Client: The target is a DUF488 family protein from Cryosericum: MPKPIQAKRVYEEYSPDDGTRVLVERLWPRGFTRERLHADSWLREIAPTAELRTWYAHDVAKWPEFVTRYTAQFDTQPDLVESLLQIARHGPLTLLYAAKDTEHNSALVLLNYLKGQLKAR

My starting design is a 71-residue minibinder: MKEAIKKIKKLIKLYKARVKAFKKEAAELHKEAKKKSPRAVEMHLLAKTLILNYYLRHYAHEIEKVIKAAQ

Here is the predicted structure of the unmutated complex.
């Protein structure tokens, strides 16, 4: 059976079927305890760099270029990417994010990148 | 009752196989440590640890299901 990989907002209900839950935000979500968040790991280094976030400044018109620049960041982080791919090969992987914009958020960029890498390998 | 015990023994054997794989992979990572940055070693070890923890939770859940079905 293929192992699911998904992105969930931290406010969505925890499910045992989520598998390994990894927080991919630079900052810990405000108001969450460790027990409430249920994150197995906090991998803040895979989040967009401060430079990229400052440049983007929530400007949706910049979204296509943001996707390009954030994807290029992954090329500089091969060990982080491979670590996530290894986890996804063994069980479900859920990327946790806090962003309000569910259509233009960095976790979805990472999700699509990982899905592409799993198909190529 | 005998069938439940057989299923549980099989699940424990599968988990033990995962522990053995983890030990082998961690030893291989240790041999590579001189060629990689400390951060890279840390990331790969973290991934292997999370994978093992997932399997622990998975097999514990499967064992509990077998026990409940046998009650």
């Amino acid at each position: 059976m293929p192992k699911p990989i998904q992105a969930k907002r931290v406010y969505e209900e925890y499910s045992p079927d989520d598998g390994t839950r990894v927080l991919v935000e630079r900052l810990w979500p405000r108001g969450f305890t460790r027990e409430r968040l249920h994150a197995d790991s906090w991998l803040r280094e895979i989040a967009p760099t401060a430079e990229l976030r400052t440049w983007y400044a929530h400007d949706v018109a910049k979204w296509p270029e943001f996707v390009t620049r954030y994807t290029a960041q992954f090329d500089t982080q091969p060990d982080l990417v491979e670590s996530l791919l290894q986890i996804a090969r063994h069980g479900p992987l859920t990327l946790l994010y806090a962003a309000k914009d569910t259509e233009h958020n960095s976790a979805l960029v990472l999700l699509n990148y990982l899905k592409g890498q799993l198909k190529a390998r | 009752m005998k069938e439940a015990i057989k299923k549980i023994k099989k699940l424990i054997k599968l988990y033990k196989a995962r522990v053995k794989a983890f030990k082998k992979e961690a030893a291989e990572l240790h041999k590579e440590a001189k060629k990689k940055s400390p951060r890279a070693v840390e990331m790969h070890l973290l991934a292997k640890t999370l994978i093992l923890n997932y399997y622990l939770r998975h097999y514990a859940h499967e064992i509990e299901k077998v026990i409940k079905a046998a009650q």

Where does it sit?

Consultant: Its second helix lies across the target's helical stretch from D79 to H90, reaching strand residue T20 and nearby loops. The structures are computed rather than measured, and every verdict on binding is a prediction drawn from the modeled interface.

Client: The first step is I51->S. In helix 2, binder I51 rests against target Q86, I87 and H90. What happens?

Consultant: It ranks far lower than the start, with no reliable placement on the target. Serine is probably too small and polar to cover that patch.

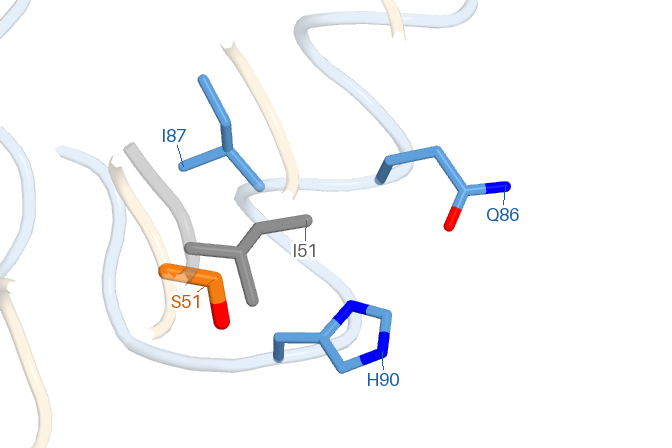
I51->S beside target Q86, I87 and H90, with the old side chain gray, the new orange and target residues blue. Only one of the repeated predictions is pictured each time, with dashes for its possible hydrogen bonds; some don't hold up in repeat predictions, and the text doesn't count them.

Client: What about R18->Q with M43->N? Binder R18, in helix 1, grazes target H90. Binder M43, in helix 2, touches target L80 and makes a backbone hydrogen bond to S83.

Consultant: A large predicted gain makes this the running best. Q18 has no steady contact, while N43 keeps methionine's partners and adds target D79, which binder H44 releases. Helix 1 now engages: F22 and E25 meet target H90, and L29 meets target Q86. This step alone cannot separate the edits.

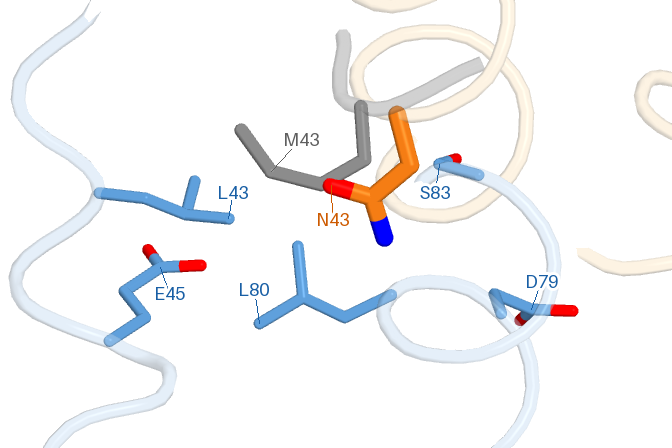
M43->N among target L43, E45, D79, L80 and S83.

Client: And Y54->Q? Binder Y54, in helix 2, covers target loop residues G19, G91 and P92.

Consultant: That ranks lower than the running best. Glutamine reaches only G19, and binder R57 loses its hydrogen bond to that residue's backbone. A broad ring likely spans the two loops better.

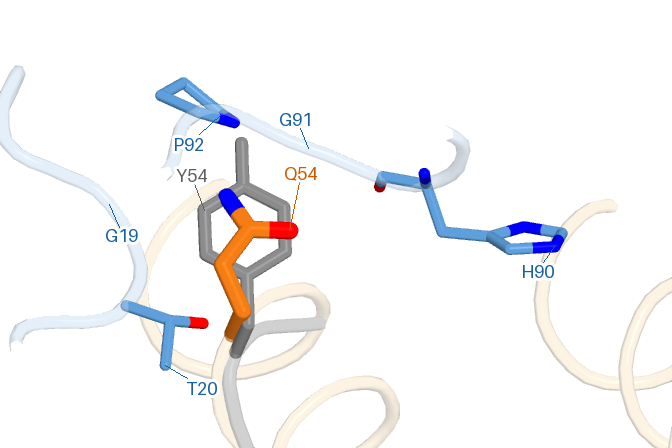
Y54->Q near target G19, T20, H90, G91 and P92.

Client: Binder A21, in helix 1, has no steady target contact. How does A21->K fare?

Consultant: It is a large predicted loss. Lysine brushes target H90, and binder F22, E25 and L29 lose their contacts, although H44 regains its hydrogen bond to target D79. The longer side chain may push helix 1 away.

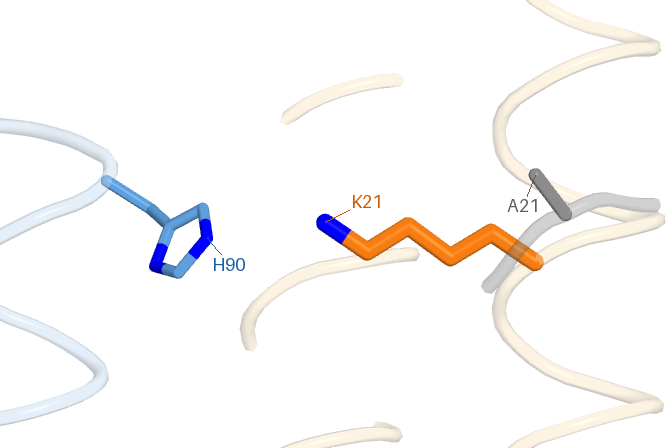
A21->K near target H90, with the old binder laid onto the new pose.

Client: And L50->R? Binder L50, in helix 2, nestles among target T20, D40, S41 and I87.

Consultant: By the model, it is much less likely to bind, and no dependable pose emerges. Despite the acidic target D40, this spot seems to need compact, nonpolar packing.

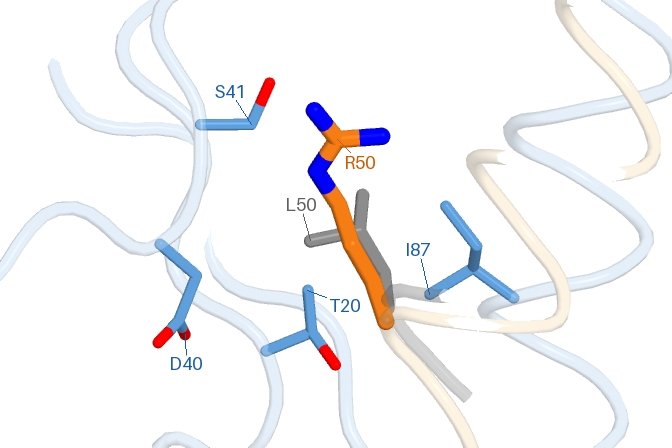
L50->R laid onto the earlier pose, with target T20, D40, S41 and I87.

Client: What of I51->F with Y55->W? Binder I51 contacts target Q86, I87 and H90, while Y55, a turn along, leans on and hydrogen-bonds to that histidine.

Consultant: The pair ranks far lower and cannot be placed with confidence. Larger rings may crowd target H90, but either edit could be responsible.

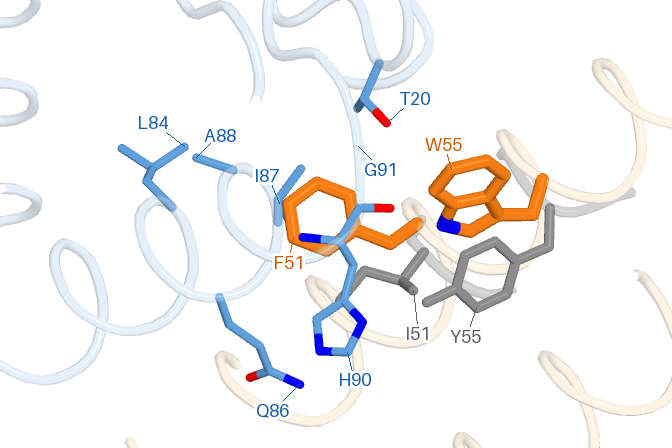
I51->F and Y55->W laid onto the earlier pose, around target Q86, I87 and H90.

Client: Suppose F22->S accompanies I51->N. Both original binder residues touch target H90, and I51 also meets Q86 and I87.

Consultant: The predicted loss is large. S22 only skims target H90. N51 keeps H90 and hydrogen-bonds to the target's Q86 backbone, but loses I87. Binder N43 loses its contacts, while E25 gains a salt bridge to target R89. New polar links apparently cannot replace the nonpolar packing.

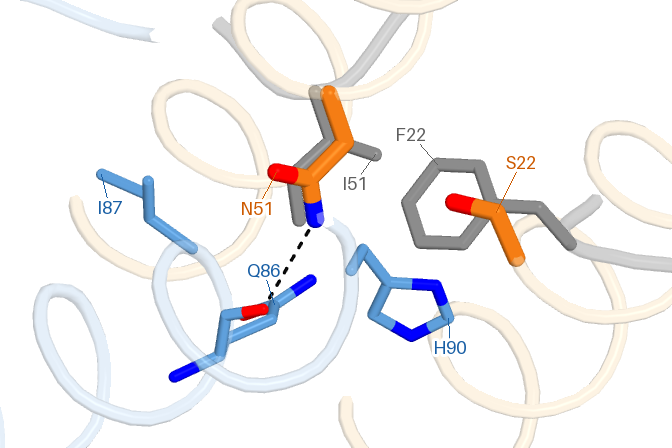
I51->N and F22->S with target Q86, I87 and H90.

Client: How about E25->V with Y54->D? Binder E25 hydrogen-bonds to target H90, and Y54 lies over target G19, G91 and P92.

Consultant: This ranks far lower, with no trustworthy pose. Valine cannot make that side-chain hydrogen bond and aspartate lacks the ring, so both may contribute.

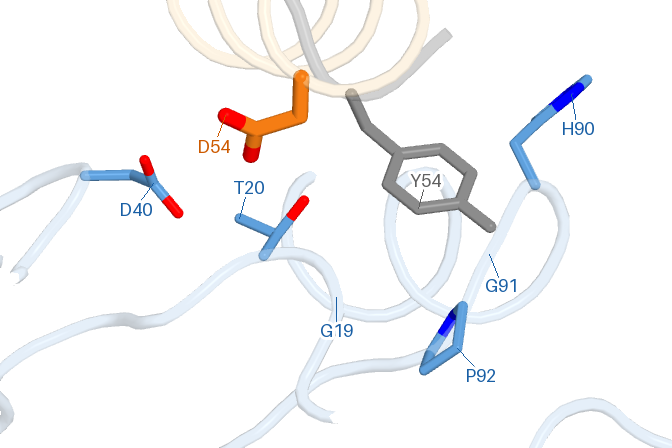
Y54->D laid onto the earlier pose, near target G19, D40, G91 and P92.

Client: And N43->M, restoring methionine? Binder N43 touches target D79 and L80, with a backbone hydrogen bond to S83.

Consultant: It ranks higher and becomes the running best. M43 keeps target D79 and L80 without the hydrogen bond, while binder L29, K36 and A40 lose contacts. Methionine plausibly suits the nonpolar L80 better. Only R18->Q now differs from the start, so it earns the earlier gain, perhaps by removing bulk and charge that kept helix 1 from target H90.

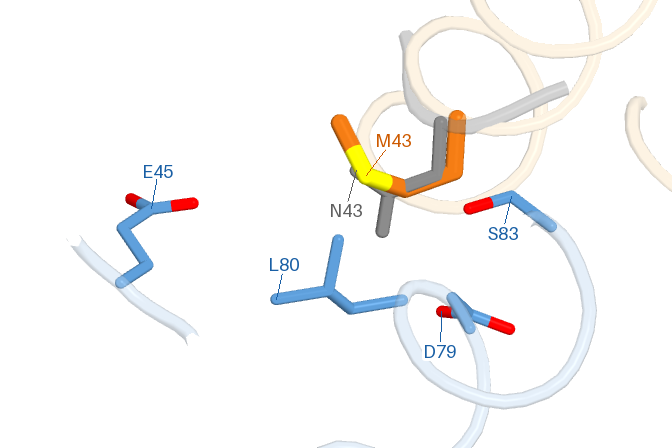
N43->M beside target E45, D79, L80 and S83.

Client: What does E25->D do? Binder E25 still hydrogen-bonds to target H90.

Consultant: It brings a large predicted loss. D25 has no steady contact, and binder F22, A47 and H61 lose their packing against target H90, I87 and P16, respectively. The charge is unchanged, so shorter reach is the likely cause.

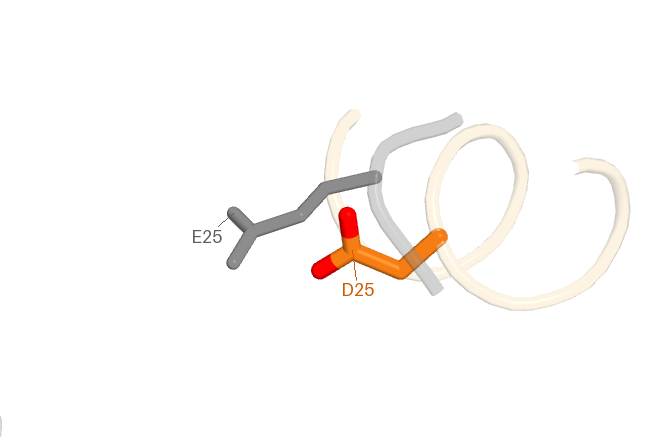
E25->D, with the old binder laid onto the new pose and no target residue close enough to draw.

Client: And F22->M, where the binder's phenylalanine rests on target H90?

Consultant: That ranks lower. Methionine still touches H90, so the contacts don't explain it, though a flat ring may fit histidine better.

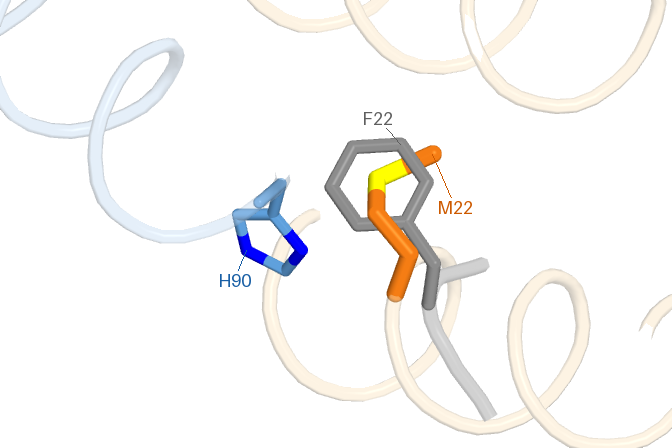
F22->M against target H90.

Client: What about L50->K, at the binder leucine among target T20, D40, S41 and I87?

Consultant: The model finds it far less likely to bind and gives no reliable placement. As with arginine, burying a charge here is probably costly.

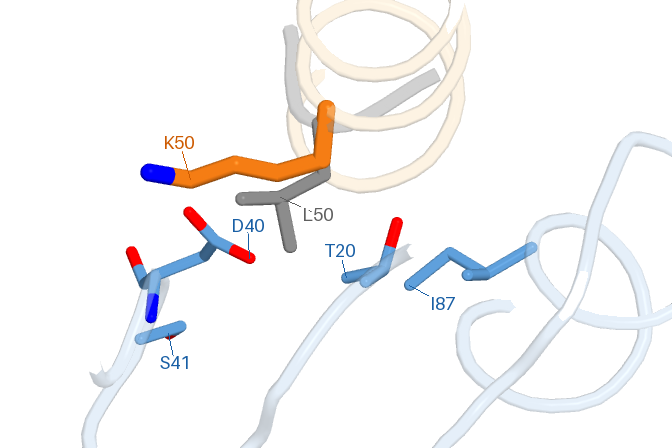
L50->K laid onto the earlier pose, with target T20, D40, S41 and I87.

Client: Consider Y55->S with R57->G, both in helix 2. Y55 touches target H90, while R57 hydrogen-bonds to the target's G19 backbone and forms a salt bridge with D40.

Consultant: Together they rank far lower, leaving the pose uncertain. The ring and charge are gone, and glycine may loosen the helix, but these effects cannot be separated.

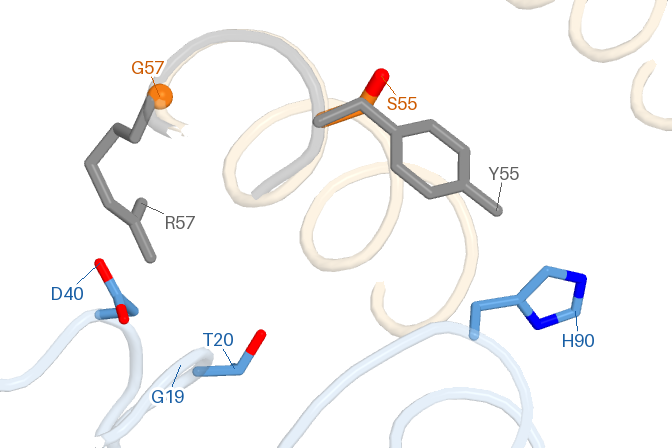
R57->G and Y55->S near target G19, T20, D40 and H90.

Client: And H30->K with Y54->H? Binder H30, in helix 1, has no steady partner, while Y54 covers target G19, G91 and P92.

Consultant: The result is a large predicted loss with no convincing pose. The earlier Y54->Q step casts suspicion on losing tyrosine, though H30->K could contribute.

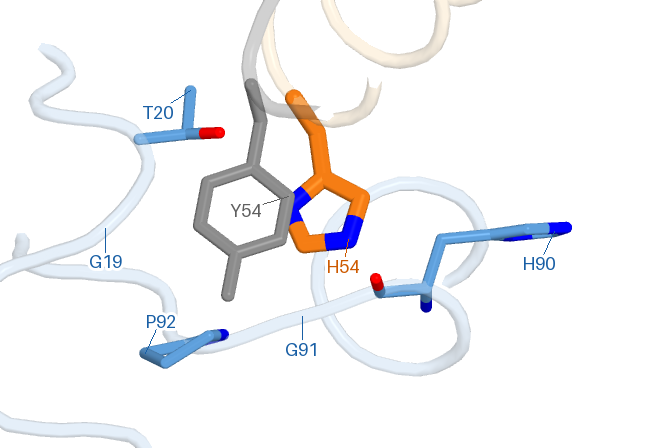
Y54->H beside target G19, T20, H90, G91 and P92.

Client: How do R39->K and H61->Y fare? In helix 2, R39 forms a salt bridge with target E45, and H61 touches target P16.

Consultant: The design ranks about the same, so the running best stays. Both contacts persist, presumably because one edit keeps a positive charge and the other a ring.

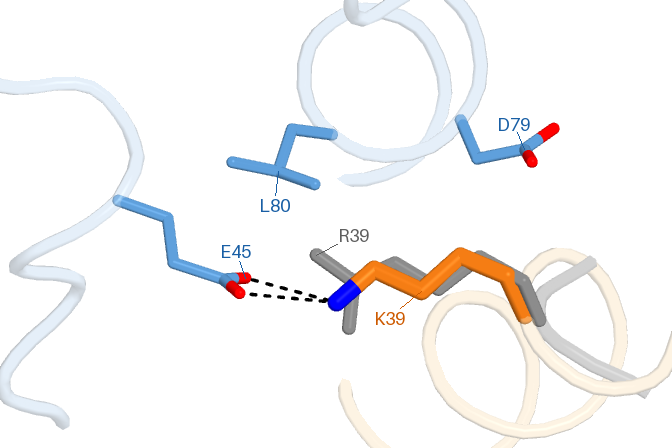
R39->K with target E45, D79 and L80.

Client: What about E25->D with L29->V? Binder E25 hydrogen-bonds to target H90, and L29 just grazes target Q86.

Consultant: It ranks far lower. Neither new residue holds a contact, and binder F22 and H61 lose theirs, although Y54 picks up target H90. E25->D alone was a large loss, so valine's share is unclear.

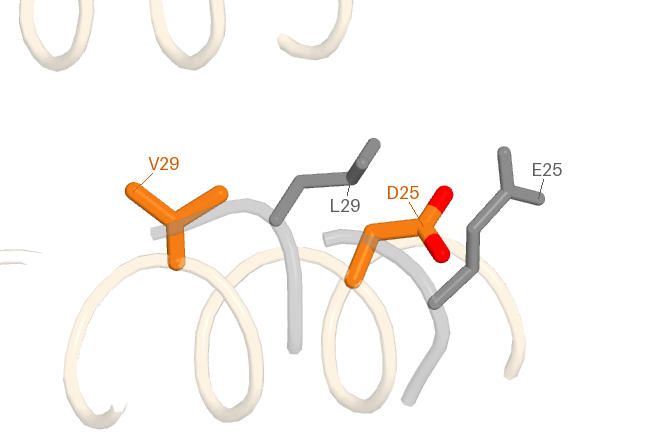
E25->D and L29->V, with the old binder laid onto the new pose and no target residue close enough to draw.

Client: Which design is best overall?

Consultant: The one from step nine, which carries only R18->Q and ranks far higher than the start, with a confidently predicted interface: MKEAIKKIKKLIKLYKAQVKAFKKEAAELHKEAKKKSPRAVEMHLLAKTLILNYYLRHYAHEIEKVIKAAQ

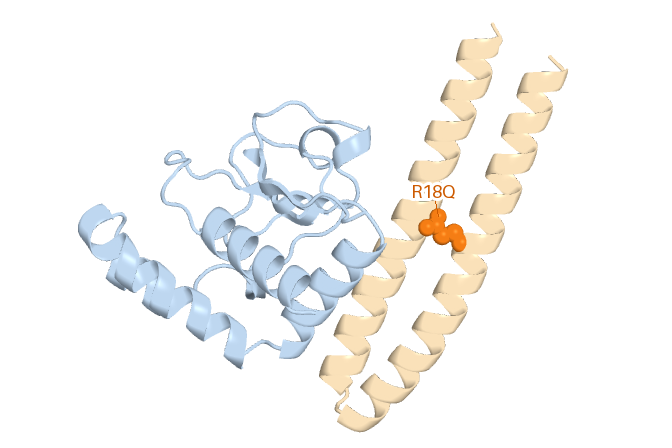
The final complex, with the target pale blue, the binder pale orange and the changed side chain, Q18, as orange spheres.

Client: So what does this target want from a binder?

Consultant: The predictions favor a helix with aliphatic L50 and I51 around target I87, and tyrosine at 54 across the target's G19 and G91 loops. Methionine is preferred to asparagine at binder position 43. Binder Y55 on target H90 and R57 on target D40 appear useful, though neither was edited alone. Position 39 seems to accept arginine or lysine, and 61 histidine or tyrosine.

In helix 1, they favor glutamine over arginine at 18 and a small residue at 21, with aromatic F22 and the full reach of E25 meeting target H90. They argue against positive charge at 21 or 50, small polar residues at 51, shortening E25, and trading Y54 for smaller polar side chains.